Student: How can a small helical binder hold a surface where nonpolar side chains lie among charged groups and exposed backbone? It has to cover the greasy parts without leaving buried polar atoms unpaired. The target is a Tll0287-like domain-containing protein from Leptospira, and the binder has 65 residues.

Target sequence: MVTKKSFVFKLSFWILILVFGSSCQTQNPDYEKIALKITNEAKTNLVQKLSALIAEGGTKKAIPFCKINALGITDQLGKKHRVELRRITNKPRNLSNFLSEEEKRIFLEIEKLKTSDGVFPNQTFTSDDSVTVYIPIPVAGLCIQCHGEPNKDIKNETLVVLDKEYPSDKAKGYRVGDLRGLFSVKFPK

Starting binder: QNRRRRRQRLLQKMLDIIMKMLEIVNQMEEELDAQGDDDPDFREFLRRLREVLRQMLQGVMQQMF

Predicted complex (target, then binder):
Amino acid sequence: MVTKKSFVFKLSFWILILVFGSSCQTQNPDYEKIALKITNEAKTNLVQKLSALIAEGGTKKAIPFCKINALGITDQLGKKHRVELRRITNKPRNLSNFLSEEEKRIFLEIEKLKTSDGVFPNQTFTSDDSVTVYIPIPVAGLCIQCHGEPNKDIKNETLVVLDKEYPSDKAKGYRVGDLRGLFSVKFPK
Amino acid sequence: QNRRRRRQRLLQKMLDIIMKMLEIVNQMEEELDAQGDDDPDFREFLRRLREVLRQMLQGVMQQMF
């Protein structure tokens, strides 16, 4: 007597579940793509400031302002995008960028995964409360003017300013193609 | 792989040229300052050239990094 109405109600209920379930399954954020966009914005901002200072007064002009402004750029972008954005390294120029023990293991693994064509892979780690994307920062040819071998790649006038502004500097002795550091982009869940 | 490394090598050459031109602009300004030379048209030319070189430097660096 009411079995026909009960059947229609169940069928409608299952149709709603299928549509609702399909929508939920398609809402996985591409954290790597988002992290690449954020870190490309960070690179653009750093290059804009660095190129202006170099054009004004050479590499020696850029060194003191990187001390003051580099952490501000990553903090501001982290706040803007509601993520924790850091630049981390095993050989810091700014000691606040030094690796935790877990980050050291990740850094070494990424170094080992360098492809035959010289590319370091991105890595994504998921925990209960966050997703962290690590994006490699390789040494390019310009980088060795401040990060290369002292008195070979780094001119003496640049060394004098580096020693003044970064007395605990560990970020020398790099060659082109080395892994300078990682962007660490931590997304809260 | 070989194309990516060749592109980076060529970008590095462009960067070296731009950096050398900026050094020359700096030397010319230093010579004007040292001589007390009051040549505002030449100073304005150097200022404009520096701005062009700054924009080129930024563009090359964006492609390298």

Tutor: The structures and outcomes we discuss are all computed predictions, with no binding measurements behind them.

Student: What happens with the binder replacements D16Q/N26E?

Tutor: Binder Asp16 has no consistent partner, and Asn26 only grazes target Glu56. The pair is predicted to diminish binding, so the start remains the running best. No reliable pose emerges. Glu26 might repel target Glu56, but that is an inference, and either replacement could be responsible.

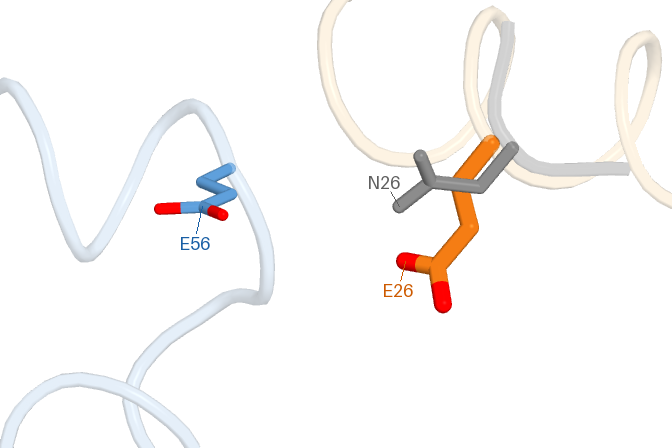
N26E beside target Glu56, with the old side chain gray, the new one orange and target residues blue. Throughout, dashed lines are the polar contacts of just the one model drawn; the description keeps to bonds found in a majority of the models.

Student: How about L57S/F65W?

Tutor: Binder Leu57 rests on target Ser51 and Ile54, while Phe65 lies against target Val47, Ala140, Leu142 and Cys143. This design is computed to be unfavorable and is dropped. Its placement is uncertain, though serine plausibly gives up nonpolar contact and tryptophan may be too bulky for the space.

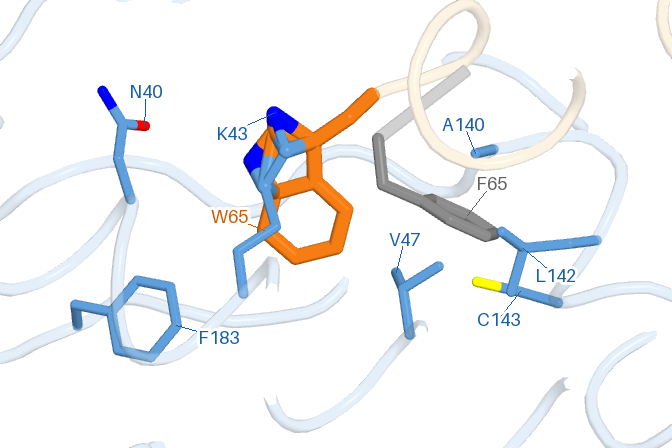
F65W among target Val47, Ala140, Leu142 and Cys143.

Student: What does R4Y/L22I do?

Tutor: Binder Arg4 just brushes target Asp117 and Val119, and Leu22 leans on target Ala55. The replacements are predicted to boost binding, and both enter the running best. Tyr4 lies against target Pro138, Val176 and Gly177 and hydrogen-bonds to the Val139 backbone, while Ile22 keeps the Ala55 contact. Binder Gln8 also gains a hydrogen bond to the backbone of target Gly141, although a few contacts elsewhere lapse. A flat ring with a hydroxyl probably suits this mix of carbon and backbone, but its effect is not separated from that of Ile22.

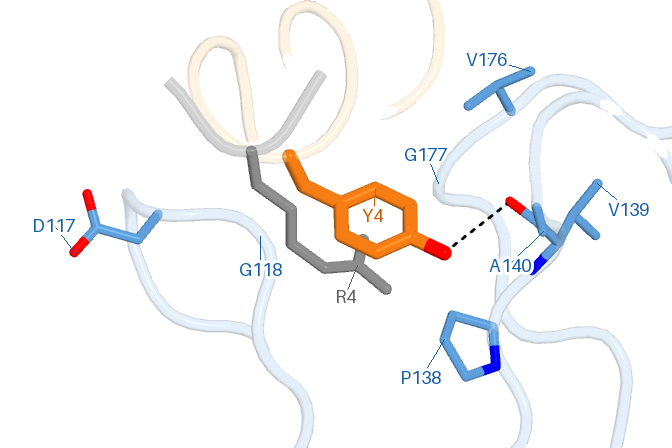
R4Y with the two designs overlaid, near target Pro138, Val139, Val176 and Gly177.

Student: And M61S/M64K?

Tutor: In the binder's second helix, Met61 covers target Val47, Leu50 and Ser51, and Met64 meets target Gly141 and Leu142. The change is computed to be strongly unfavorable, so both methionines stay. The binder can no longer be placed with confidence. A small hydroxyl and a charged amine are likely poor cover for this largely nonpolar surface.

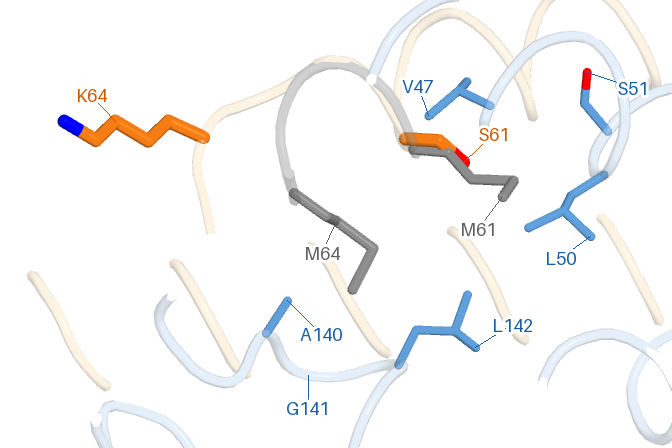
M61S/M64K with the two designs overlaid, near target Val47, Leu50, Ser51 and Leu142.

Student: What comes of Y4M/L15I?

Tutor: Binder Tyr4 occupies the patch around target Pro138, and Leu15 touches target Leu142. Together the replacements are predicted to diminish binding sharply, and neither is kept. There is no dependable pose to inspect. Methionine lacks tyrosine's ring and hydroxyl, which may explain the loss, though isoleucine's branching could also matter.

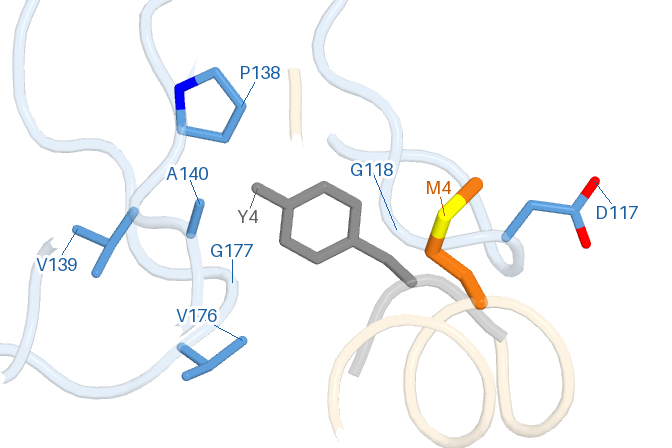
Y4M beside target Pro138, Val139, Val176 and Gly177.

Student: How does E23D/L57I fare?

Tutor: Binder Glu23 makes no lasting contact, and Leu57 sits on target Ser51 and Ile54. This design is computed to be favorable and becomes the running best. Asp23 hydrogen-bonds to both the backbone and side chain of target Thr59, while Ile57 adds target Ala55 to leucine's partners. Nearby, binder Met19 and Ile22 reach target Gly58, and binder Asn26 bonds to the backbone of target Glu56. The shorter acid may hold its carboxylate at a suitable distance from the Thr59 loop, though Ile57 could share the credit.

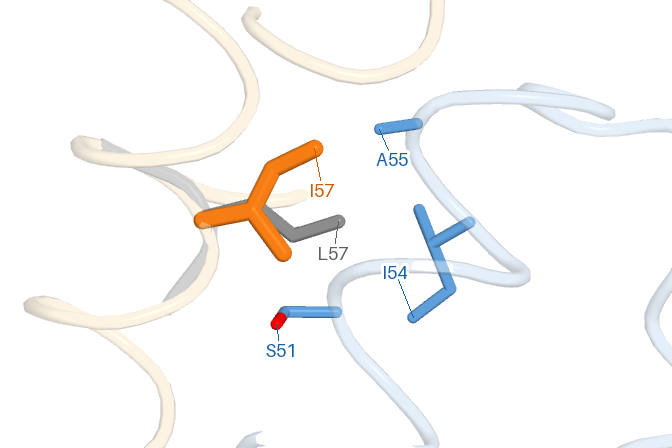
L57I against target Ser51, Ile54 and Ala55.

Student: What about Q12T/L15Y?

Tutor: Both binder positions meet target Leu142: Gln12 hydrogen-bonds to its backbone, and Leu15 rests against it. The pair is predicted to diminish binding and is set aside. Thr12 hardly reaches target Gly141 and Leu142, while Tyr15 contacts Leu142 and Ile54. Binder Ile57 loses target Ile54, and binder Asn26 loses its hydrogen bond. Threonine seems too short to replace glutamine, and tyrosine may displace its neighbors.

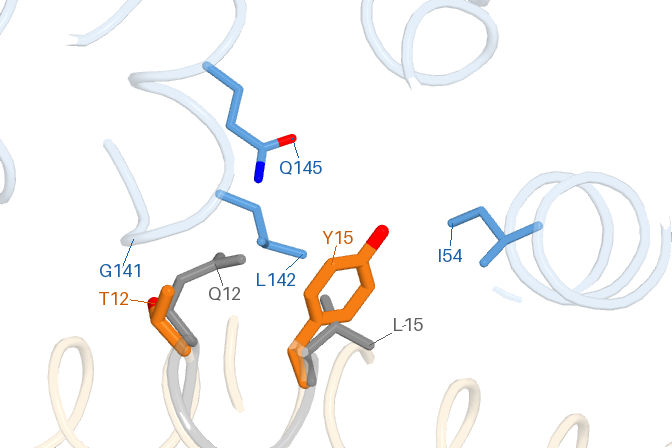
Q12T/L15Y near target Ile54, Gly141, Leu142 and Gln145.

Student: Suppose the replacements are Q8H/M64I?

Tutor: Binder Gln8 lies on target Ala140 and Val176 and bonds to the Gly141 backbone. Binder Met64 touches target Gly141 and Leu142. The design is computed to be highly unfavorable, leaving the running best unchanged. Without a trustworthy pose, I can only suggest that histidine cannot reproduce the amide's bonding geometry, or that isoleucine lacks methionine's reach.

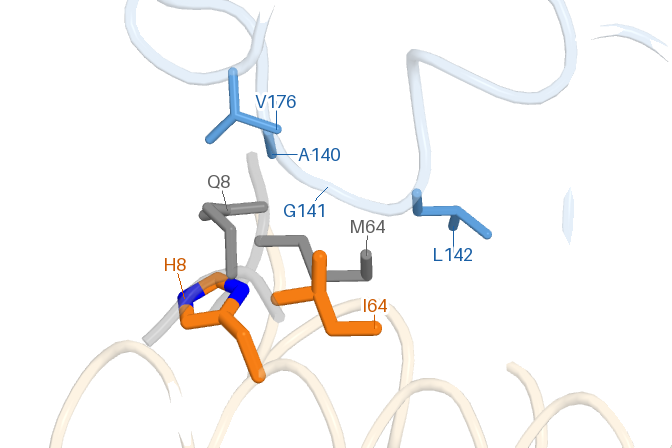
Q8H/M64I around target Ala140, Gly141, Leu142 and Val176.

Student: What is predicted for L15K/R54Q?

Tutor: Binder Leu15 contacts target Leu142, and Arg54 lies along target Ala55. These replacements are predicted to diminish binding greatly and are discarded. No clear arrangement of the complex results. A lysine charge beside the target's leucine may be costly to bury, and the shorter Gln54 may give up contact too.

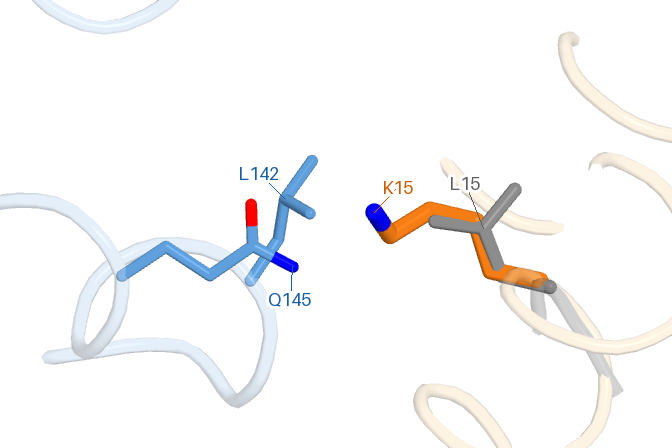
L15K with the two designs overlaid, beside target Leu142 and Gln145.

Student: And for Q1H/Q8F?

Tutor: Binder Gln1 shares a backbone-to-backbone hydrogen bond with target Ser116, and Gln8 has its bond to target Gly141. The result is computed to be very unfavorable, so both glutamines remain. The new contacts are unresolved. Histidine retains the backbone atoms that Gln1 uses, whereas phenylalanine has no amide to offer, so position 8 is the likelier culprit.

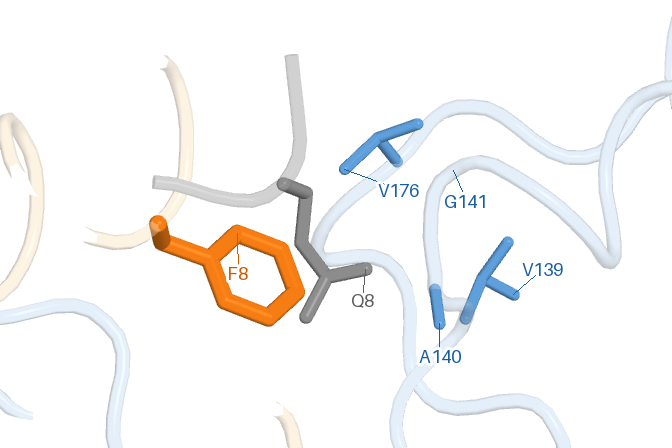
Q8F near target Val139, Ala140, Gly141 and Val176.

Student: Where does R50Q/R54I lead?

Tutor: Both binder arginines meet target Ala55, with Arg50 hydrogen-bonding to its backbone and Arg54 resting against it. Replacing them is predicted to diminish binding severely, and the running best stands. The pose is too uncertain to read. Backbone carbonyls near a helix end are often available to donors, and arginine's length may be what lets the binder reach this one.

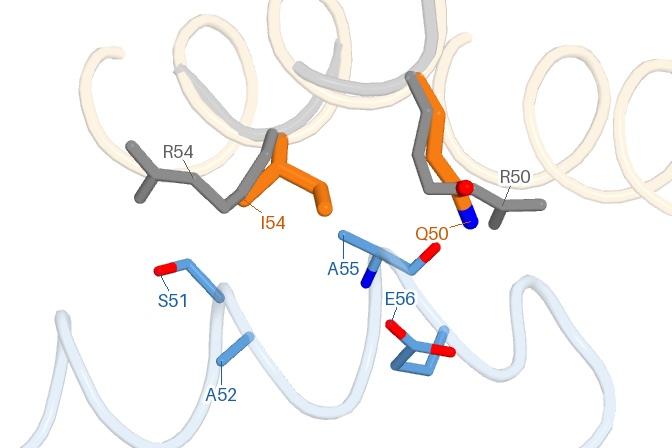
R50Q/R54I with the two designs overlaid, near target Ser51, Ala52, Ala55 and Glu56.

Student: What follows from R3H/M61W?

Tutor: Binder Arg3 only skims target Asp117. In the running best, Met61 nestles among target Val47, Leu50, Ser51, Ile54 and Leu142. This design is computed to be strongly unfavorable and is not carried forward. It finds no convincing placement. Tryptophan probably overfills methionine's space, though losing a positive charge near target Asp117 could contribute.

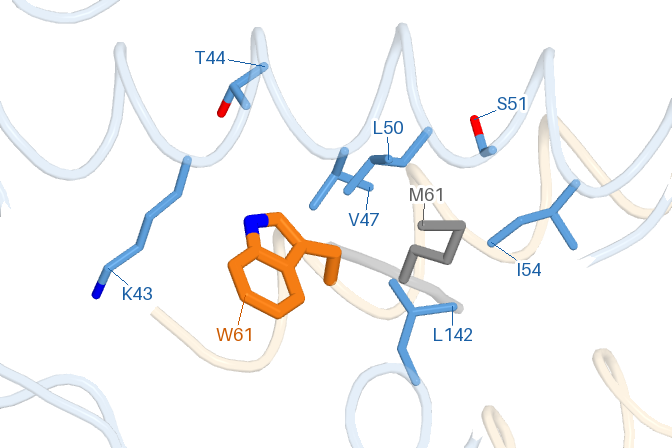
M61W among target Val47, Leu50, Ser51, Ile54 and Leu142.

Student: How does L15A/Q58T compare?

Tutor: Binder Leu15 rests on target Leu142, while Gln58 makes only glancing contact with target Val47, Gln48 and Ser51. Predicted binding is essentially unchanged, so the running best stays. Ala15 scarcely reaches target Leu142, and Thr58 hydrogen-bonds to target Ser51. A loss and a gain may cancel, or both may be small. Either way, leucine at position 15 appears dispensable in this setting.

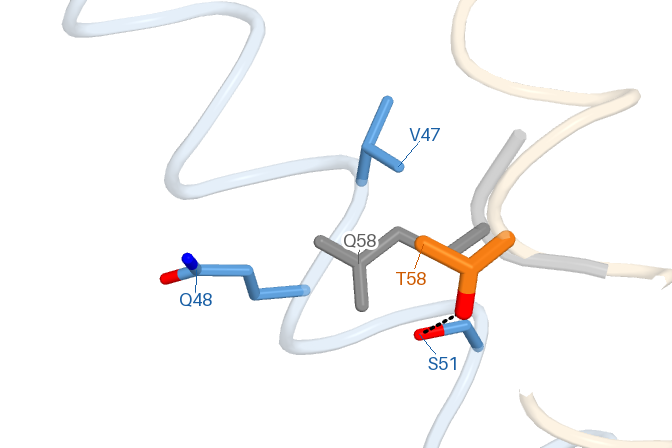
Q58T beside target Val47, Gln48 and Ser51.

Student: What is the effect of K20Y/D23K?

Tutor: Binder Lys20 lightly touches target Thr59, the residue to which Asp23 hydrogen-bonds. The pair is predicted to diminish binding and is left behind. Neither new side chain finds a steady partner, and binder Asn26 and Arg50 lose their bonds to the target backbone. This suggests that Asp23 helps seat the surrounding region, although Tyr20 may play a part.

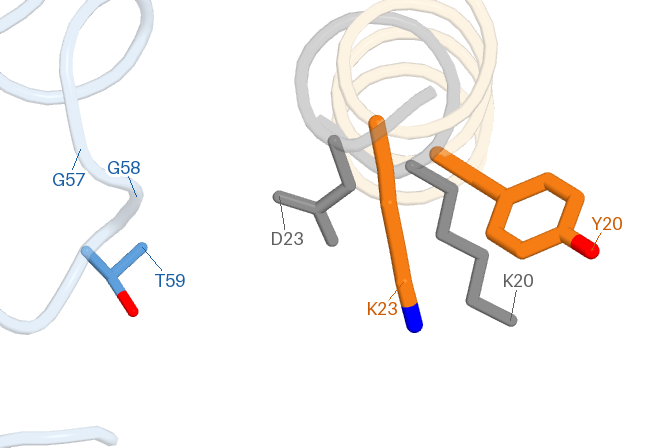
K20Y/D23K near target Gly57, Gly58 and Thr59.

Student: What about Q58T/M61L?

Tutor: Binder Gln58 is only loosely in touch with target Val47, Gln48 and Ser51, and Met61 spans target Val47, Leu50, Ser51, Ile54 and Leu142. The design is predicted to boost binding greatly and becomes the running best. Thr58 hydrogen-bonds to target Ser51 through both its side chain and its backbone, and Leu61 sits on target Val47, Leu50 and Ser51. Binder Tyr4 trades its bond to target Val139 for a backbone bond with Asp117. Leucine may fit more snugly than flexible methionine. Since Q58T brings no net gain alongside L15A, Leu61 may matter here, but neither replacement appears alone.

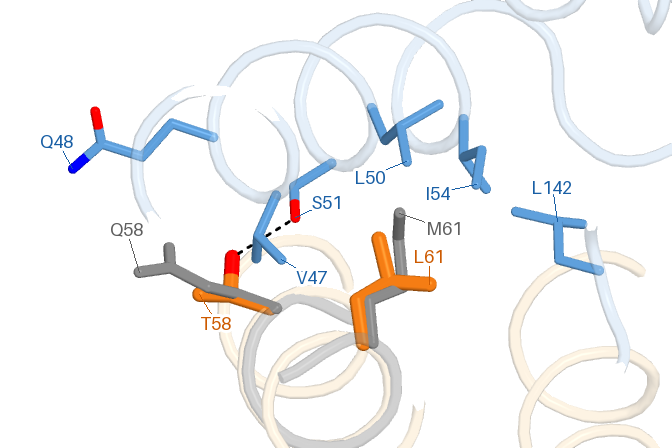
Q58T/M61L against target Val47, Leu50, Ser51 and Ile54.

Student: Which design is best overall?

Tutor: The one carrying R4Y/L22I/E23D/L57I/Q58T/M61L. It is computed to be far more favorable than the start, with a confidently predicted interface.

Final binder: QNRYRRRQRLLQKMLDIIMKMIDIVNQMEEELDAQGDDDPDFREFLRRLREVLRQMITGVLQQMF

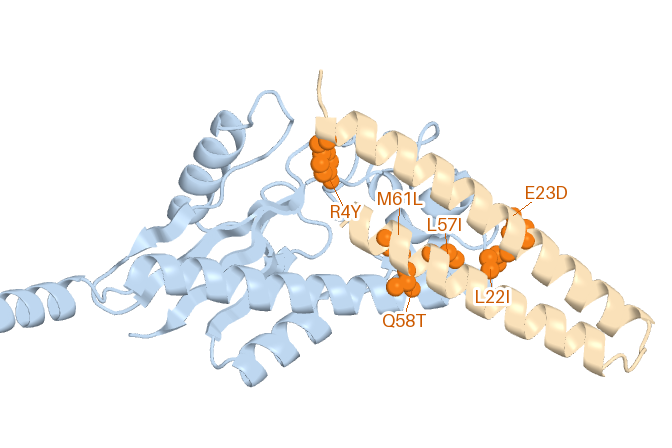
The whole final complex, with the target pale blue, the binder pale orange and side chains that differ from the start as orange spheres.

Student: So what does this target want from a binder?

Tutor: The predictions favor nonpolar side chains of fitting size over target Val47, Leu50, Ile54, Ala55 and Leu142, supplied by binder Met19, Ile22, Ile57, Leu61, Met64 and Phe65, plus a tyrosine at position 4 against target Pro138. Around these, they favor polar groups of suitable reach: binder Gln8 and Gln12 for the backbone of target Gly141 and Leu142, Asp23 for target Thr59, Arg50 for the backbone of target Ala55, and Thr58 for target Ser51.

Because the replacements come in pairs, the warnings are tentative. The predictions disfavor serine or tryptophan at binder position 61, serine at 57, tryptophan at 65, rings at 8, lysine at 15, 23 or 64, and giving up Arg50 and Arg54 together. They lean toward modest changes of shape within the nonpolar patch, with the hydrogen bonds around it preserved.